Designing a minibinder against a TIGR02444 family protein

The target is a TIGR02444 family protein from Parvularculaceae.

Target sequence: MSKVRGNAFWQWSNDAYEMPGAKNRLIYMQDDFGFDVNLTLWCCWRASEGETLGKDALKEAEKAVSDWSEGVIEPLREARRNAKDGPPGLYEQIKAAELEAEHREQDILYGLSRPGTPIGREDMLDAARNNLALYASLIDAPRRSGFTTTLLRDLADHIFPASSAGKS

Starting binder: EEEEEEEERFLFESMRRYVDKYDSGKLDDDDDYDPRQVLEWYYDYIRENSPSDDFPENVDDVDLKELIEYVRDFLYEYELQ

A model of the two together, with the target as the first chain:
Amino acid sequence: MSKVRGNAFWQWSNDAYEMPGAKNRLIYMQDDFGFDVNLTLWCCWRASEGETLGKDALKEAEKAVSDWSEGVIEPLREARRNAKDGPPGLYEQIKAAELEAEHREQDILYGLSRPGTPIGREDMLDAARNNLALYASLIDAPRRSGFTTTLLRDLADHIFPASSAGKS
Amino acid sequence: EEEEEEEERFLFESMRRYVDKYDSGKLDDDDDYDPRQVLEWYYDYIRENSPSDDFPENVDDVDLKELIEYVRDFLYEYELQ
Repeated sequence: MSKVRGNAFWQWSNDAYEMPGAKNRLIYMQDDFGFDVNLTLWCCWRASEGETLGKDALKEAEKAVSDWSEGVIEPLREARRNAKDGPPGLYEQIKAAELEAEHREQDILYGLSRPGTPIGREDMLDAARNNLALYASLIDAPRRSGFTTTLLRDLADHIFPASSAGKS
Repeated sequence: EEEEEEEERFLFESMRRYVDKYDSGKLDDDDDYDPRQVLEWYYDYIRENSPSDDFPENVDDVDLKELIEYVRDFLYEYELQ
């Protein structure tokens, strides 16, 4: 059994990101509408852990990660994308740096997490939808729409799929 | 003043960007996700917000050109009103 670097959020977020349909929605919402992938995943993770996020807690989380994301992650992401047709070694080095910077953001969010109230698996989807709706309400007016609301609800469905196996 | 900002502006800009990419032959330049999937999301949104019933229920039956035309028609209607 290999040890996972990082914290419980990092491991959970990797699993959620790889759920069918999740990755593409997360990246598109970030690129075109400014929903930070890690903060979006954090909203879902806190729901799975039974923490109800309030407006102040979510504002604090957004503020805590925004300087790091704007100053380090976003420039690295842009550099990686611009290096796509350049030397493969440079592309991979930038990609690795970007990943490490993403993990630091996840560490910040993990440190802001509070113990939740135990929640049944059948309630996690609704809890995630509520946390995501709150996050969306903090996005500025030009980015708000029924479209982004629908995509965030669909994202939650992909991260917390209906139990086809009947397990909870 | 902030309440006077046009809602959905980023959605319309996103849609227009995809139509422009299609018209210029560059729709497949994005490495991180499938542009057809995004167009399917636009299609579902347009269908749910349209009074028309002329939308195929299964988006898989709508080819790429048709998806673009739904988005183009939607943008045209909103830009003229």

All structures and binding outcomes here are computed predictions, with no experiments behind them.

The first step is F10→L + Q37→E. Binder F10, in helix 1, rests against target F33, P142 and R143, while Q37, in helix 2, hydrogen-bonds to target N24. Predicted affinity holds about level, so the starting design remains the current lead. Leucine keeps the same neighbors but loses a backbone hydrogen bond to P142, and E37 adds a salt bridge to target R25, possibly an even trade.

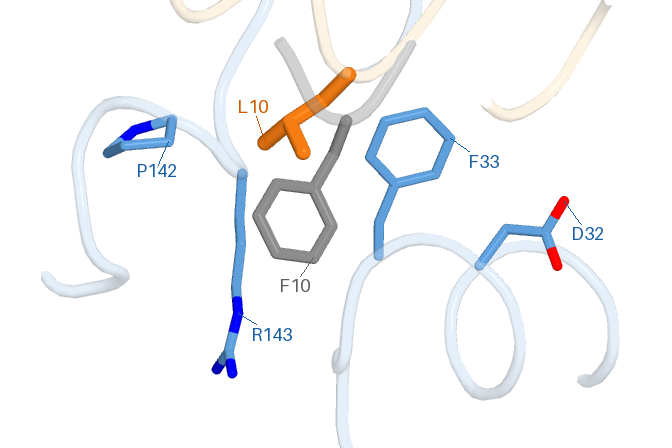
F10→L near target F33, P142 and R143, with the old side chain gray, the new one orange and target residues blue. Only one of the repeated predictions is pictured each time, with dashes for its possible hydrogen bonds; the text follows the consensus of the predictions, so the two can differ.

Next comes W41→I + Y42→A in helix 2. W41 lies across target N24, R25, Y28, F147 and L151, and Y42 hydrogen-bonds to Y28 and touches F147. The predicted effect is negative. Isoleucine no longer reaches N24 or Y28, and alanine only grazes F147, so the smaller pair probably leaves this patch underfilled.

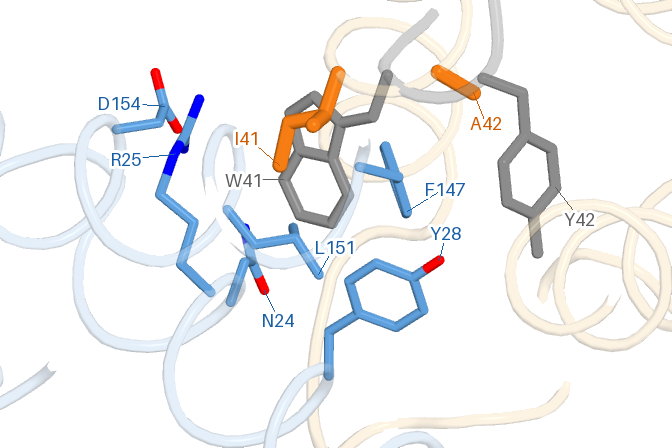
W41→I + Y42→A beside target N24, R25, Y28, F147 and L151.

F10→L + L11→P pairs the earlier leucine swap with a change at L11, which sits against target F33 and F147. Predicted affinity decreases sharply, and the binder cannot be placed reliably. Since L10 was tolerated before, suspicion falls on proline, which lacks the backbone NH used in helical hydrogen bonds.

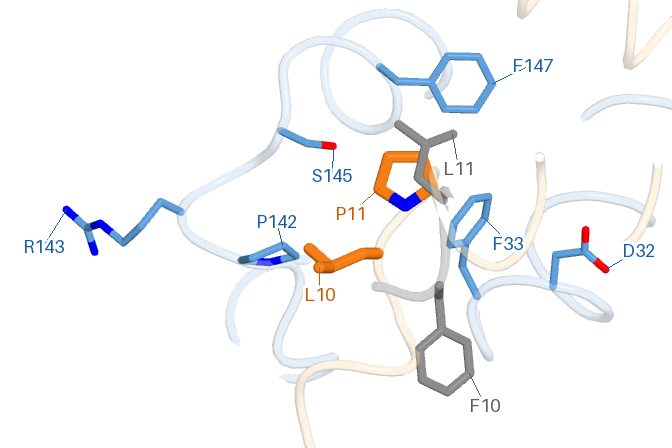
F10→L + L11→P near target F33, P142, R143 and F147.

R9→A + F10→A trims the start of helix 1, where R9 touches target P142 and F10 meets F33, P142 and R143. Predicted affinity increases, making this the current lead. A10 retains F33, R143 and the backbone bond to P142, and A9 forms its own backbone bond to that residue. Small side chains may let the main chain settle closer, though neither swap can be credited alone.

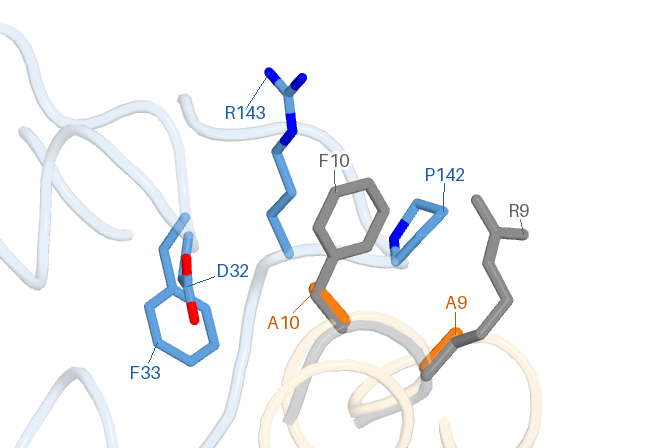
R9→A + F10→A beside target F33, P142 and R143.

In E6→R + W41→G, one swap replaces a loop residue touching target P142, and the other removes the tryptophan spanning R25, Y28 and F147. The predicted effect is strongly negative, with no dependable binding arrangement. Glycine gives up the whole ring and tends to destabilize helices, a likely cause, although the charge reversal may contribute.

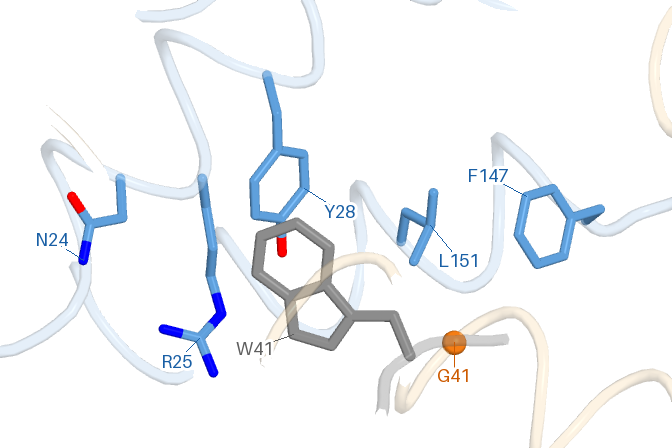
W41→G near target N24, R25, Y28, F147 and L151.

E6→I + E7→W puts hydrophobic residues in the N-terminal loop, where the glutamates touch target P142 and A141, respectively. Predicted affinity falls steeply. W7 still meets A141, but I6 only brushes P142, and binder E8 and A9 lose contacts with S145 and P142. The added bulk may push this stretch out of position.

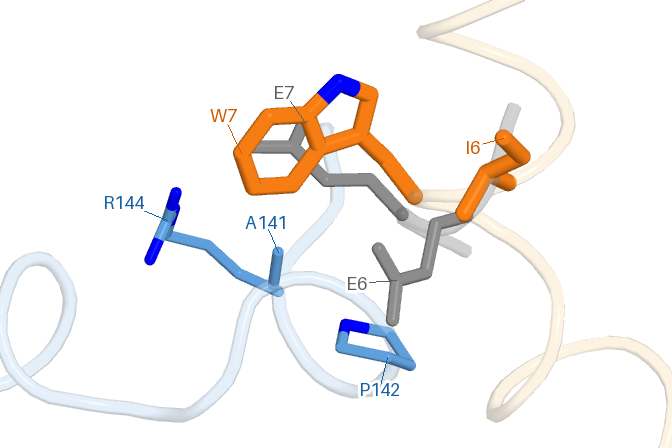
E6→I + E7→W by target A141, P142 and R144.

The next step is E8→R + Y45→L. Binder E8 makes a backbone hydrogen bond to target R144 and touches S145, while Y45 in helix 2 covers G146 and F147. The result is a large decrease in predicted affinity. R8 finds no stable partner, L45 hardly reaches F147, and A9 leaves P142. Either a positive charge near the target's arginines or the missing ring could be responsible.

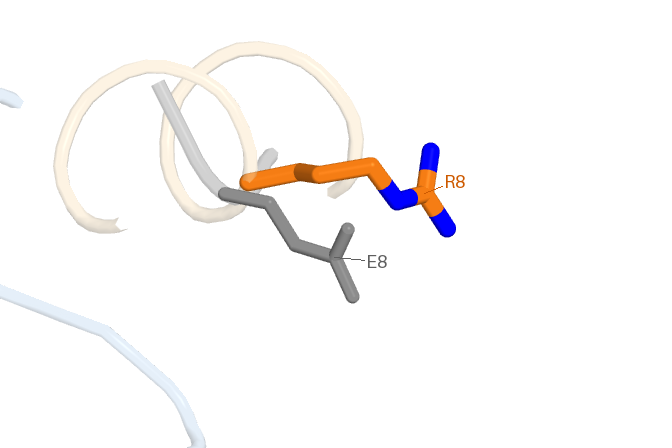
E8→R with the old binder laid onto the new pose and no target residue near enough to draw.

E8→A + L11→V shortens both the residue beside target R144 and S145 and the leucine against F33 and F147. Predicted affinity decreases. Valine keeps both aromatic partners, but A8 and A9 come away from the target loop. That loosening, or valine's poorer fit to a helix, may explain the loss.

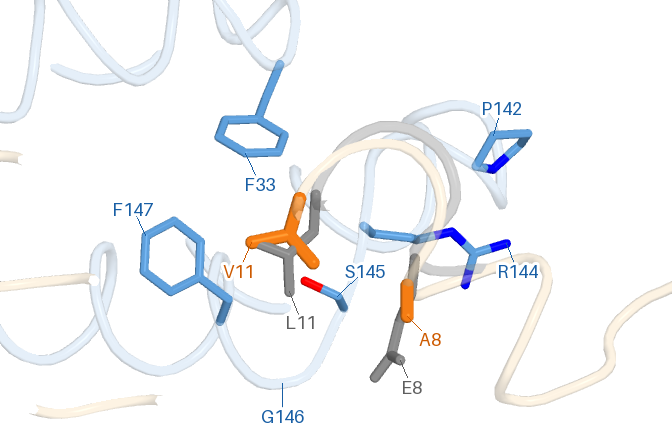
E8→A + L11→V near target F33, R144, S145 and F147.

With V38→A + Y42→Q, attention returns to helix 2, where both residues touch target Y28 and Y42 also contacts F147. The predicted effect is positive, and this becomes the current lead. A38 still meets Y28 and Q42 preserves the hydrogen bond to it, although Q42 lacks the F147 contact and A9 loses P142. Less crowding around Y28 is plausible, but the contacts alone do not explain the gain.

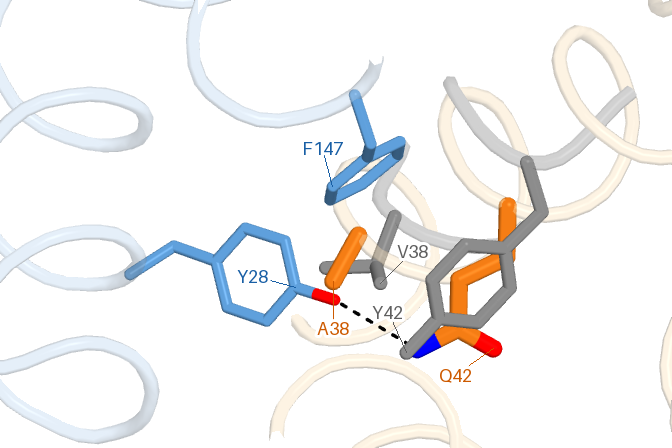
V38→A + Y42→Q beside target Y28 and F147.

L11→P + Q37→E alters the leucine against target F33 and F147 and the glutamine against N24. Predicted affinity drops heavily. E37 hydrogen-bonds to N24, but P11 keeps only F147, and neighboring A10 loses P142 and R143. Because E37 was tolerated earlier, proline distorting helix 1 is again the likelier cause.

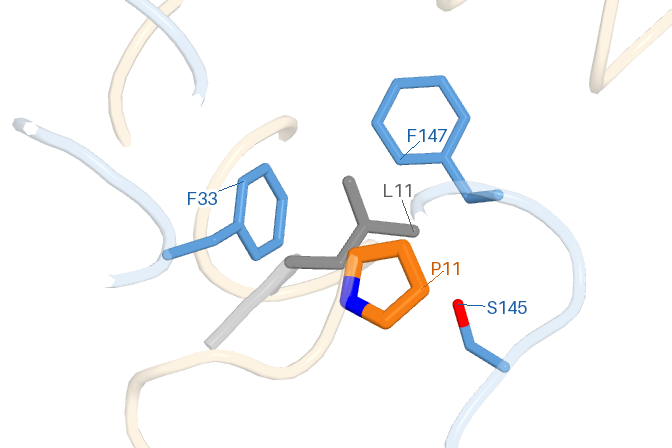
L11→P near target F33, S145 and F147.

E5→K + V19→A changes a loop residue and a helix 1 residue, neither in steady contact with the target. The predicted effect is neutral, and the current lead stays. The replacements make no lasting contacts either, which probably explains the indifference.

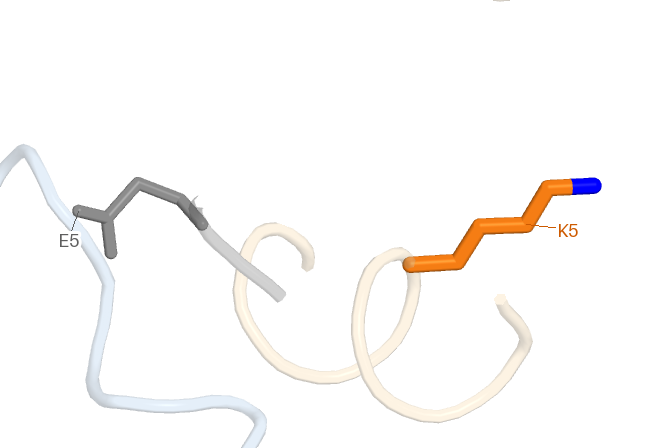
E5→K with the old binder laid onto the new pose and no target residue within drawing range.

R17→Y + D32→K changes two charged binder residues. R17 in helix 1 forms a salt bridge with target D32, while the binder's own D32, in the loop between helices 1 and 2, pairs with target R80 and R81 and touches I27. Predicted affinity decreases greatly, and no reliable pose emerges. Tyrosine cannot form the salt bridge and lysine would face like charges, so both swaps plausibly hurt.

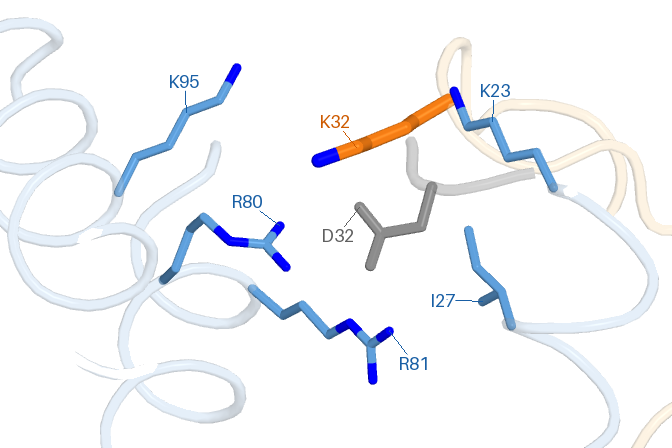
D32→K laid onto the earlier design's pose, near target I27, R80 and R81.

In E8→N + D31→G, binder E8 by now only skims target P142 and S145, whereas binder D31 pairs with R80, touches K84 and hydrogen-bonds to Y91. Predicted affinity is essentially unchanged. N8 stays peripheral and G31 merely grazes K84, suggesting that the aspartate's polar contacts add little net benefit.

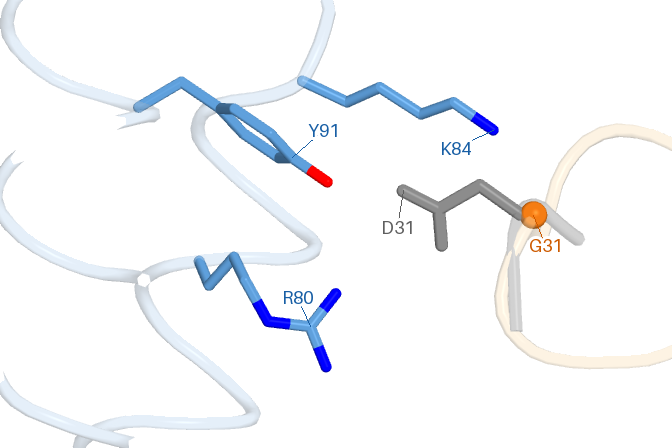
D31→G near target R80, K84 and Y91.

A9→K + R17→K places lysines at a position just brushing target P142 and at the salt bridge to target D32. The predicted effect is negligible. K9 rests against P142 and K17 maintains the bridge, so either positive side chain appears to serve at 17.

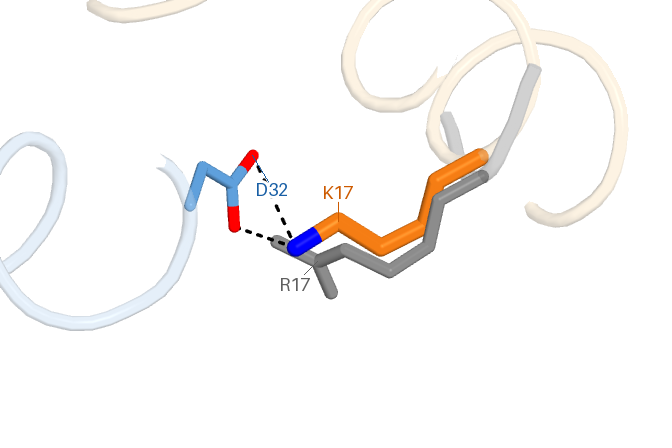
R17→K beside target D32.

D31→E + W41→Y lengthens the binder acid facing target R80, K84 and Y91 and replaces the ring spanning N24, R25, Y28, F147 and L151. Predicted affinity stays about the same. E31 holds only the Y91 bond, while Y41 keeps all of tryptophan's partners except N24. A broad aromatic ring seems to do what isoleucine and glycine could not.

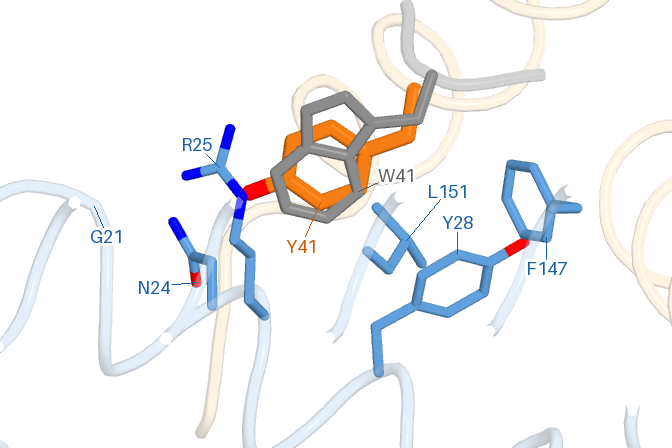
W41→Y against target R25, Y28, F147 and L151.

E8→R + Y45→K replaces the glutamate at the fringe of target P142 and S145 and the tyrosine against F147. The predicted effect is very negative. K45 still touches F147, but R8 has no steady contact, and binder A10 and L11 lose their hold on P142, R143 and F33. Helix 1 apparently shifts, though R8 and the loss of Y45 again come together and cannot be separated.

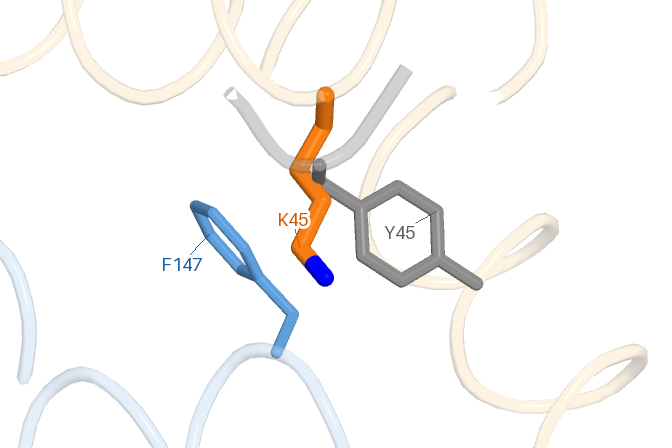
Y45→K beside target F147.

Y33→F + D34→L edits the binder's connecting loop, where Y33 nestles against target N24, I27 and Y28, and D34 lightly touches N24. Predicted affinity shows no real change. Phenylalanine keeps the same partners, suggesting the hydroxyl is dispensable. L34 gains a backbone hydrogen bond to N24, while bonds from the loop to target K84 and Y91 disappear.

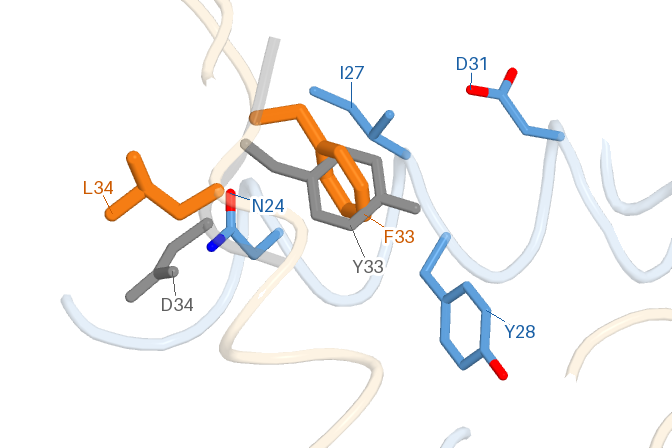
Y33→F + D34→L near target N24, I27, Y28 and D31.

The best design overall carries R9→A + F10→A + V38→A + Y42→Q. Its interface is modelled with confidence, and its predicted affinity is far above that of the start.

Final binder: EEEEEEEEAALFESMRRYVDKYDSGKLDDDDDYDPRQALEWQYDYIRENSPSDDFPENVDDVDLKELIEYVRDFLYEYELQ

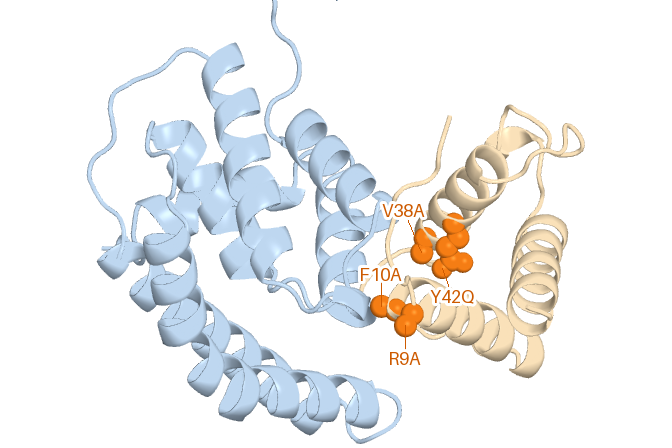
The final complex, with the target pale blue, the binder pale orange and side chains that differ from the start as orange spheres.

Against this target, the predictions favor covering the surface around Y28, F33 and F147 with a large aromatic at binder position 41, leucine at 11 and tyrosine at 45, plus an aromatic ring at 33 against target N24, I27 and Y28. Other positions can be leaner: alanine at 10 keeps a backbone bond to target P142, and alanine at 38 with glutamine at 42 suits Y28. The favored charges are a positive residue at binder 17 for target D32 and an acid at binder 32 for R80 and R81. Binder positions 5, 9, 19, 31, 34 and 37 look more forgiving.

Every swap was tested in a pair, so individual blame is inferred. With that caution, the predictions argue against proline at 11, small residues at 41, bulky hydrophobics at 6 and 7, arginine at 8 combined with loss of Y45, and giving up the complementary charges at 17 and 32.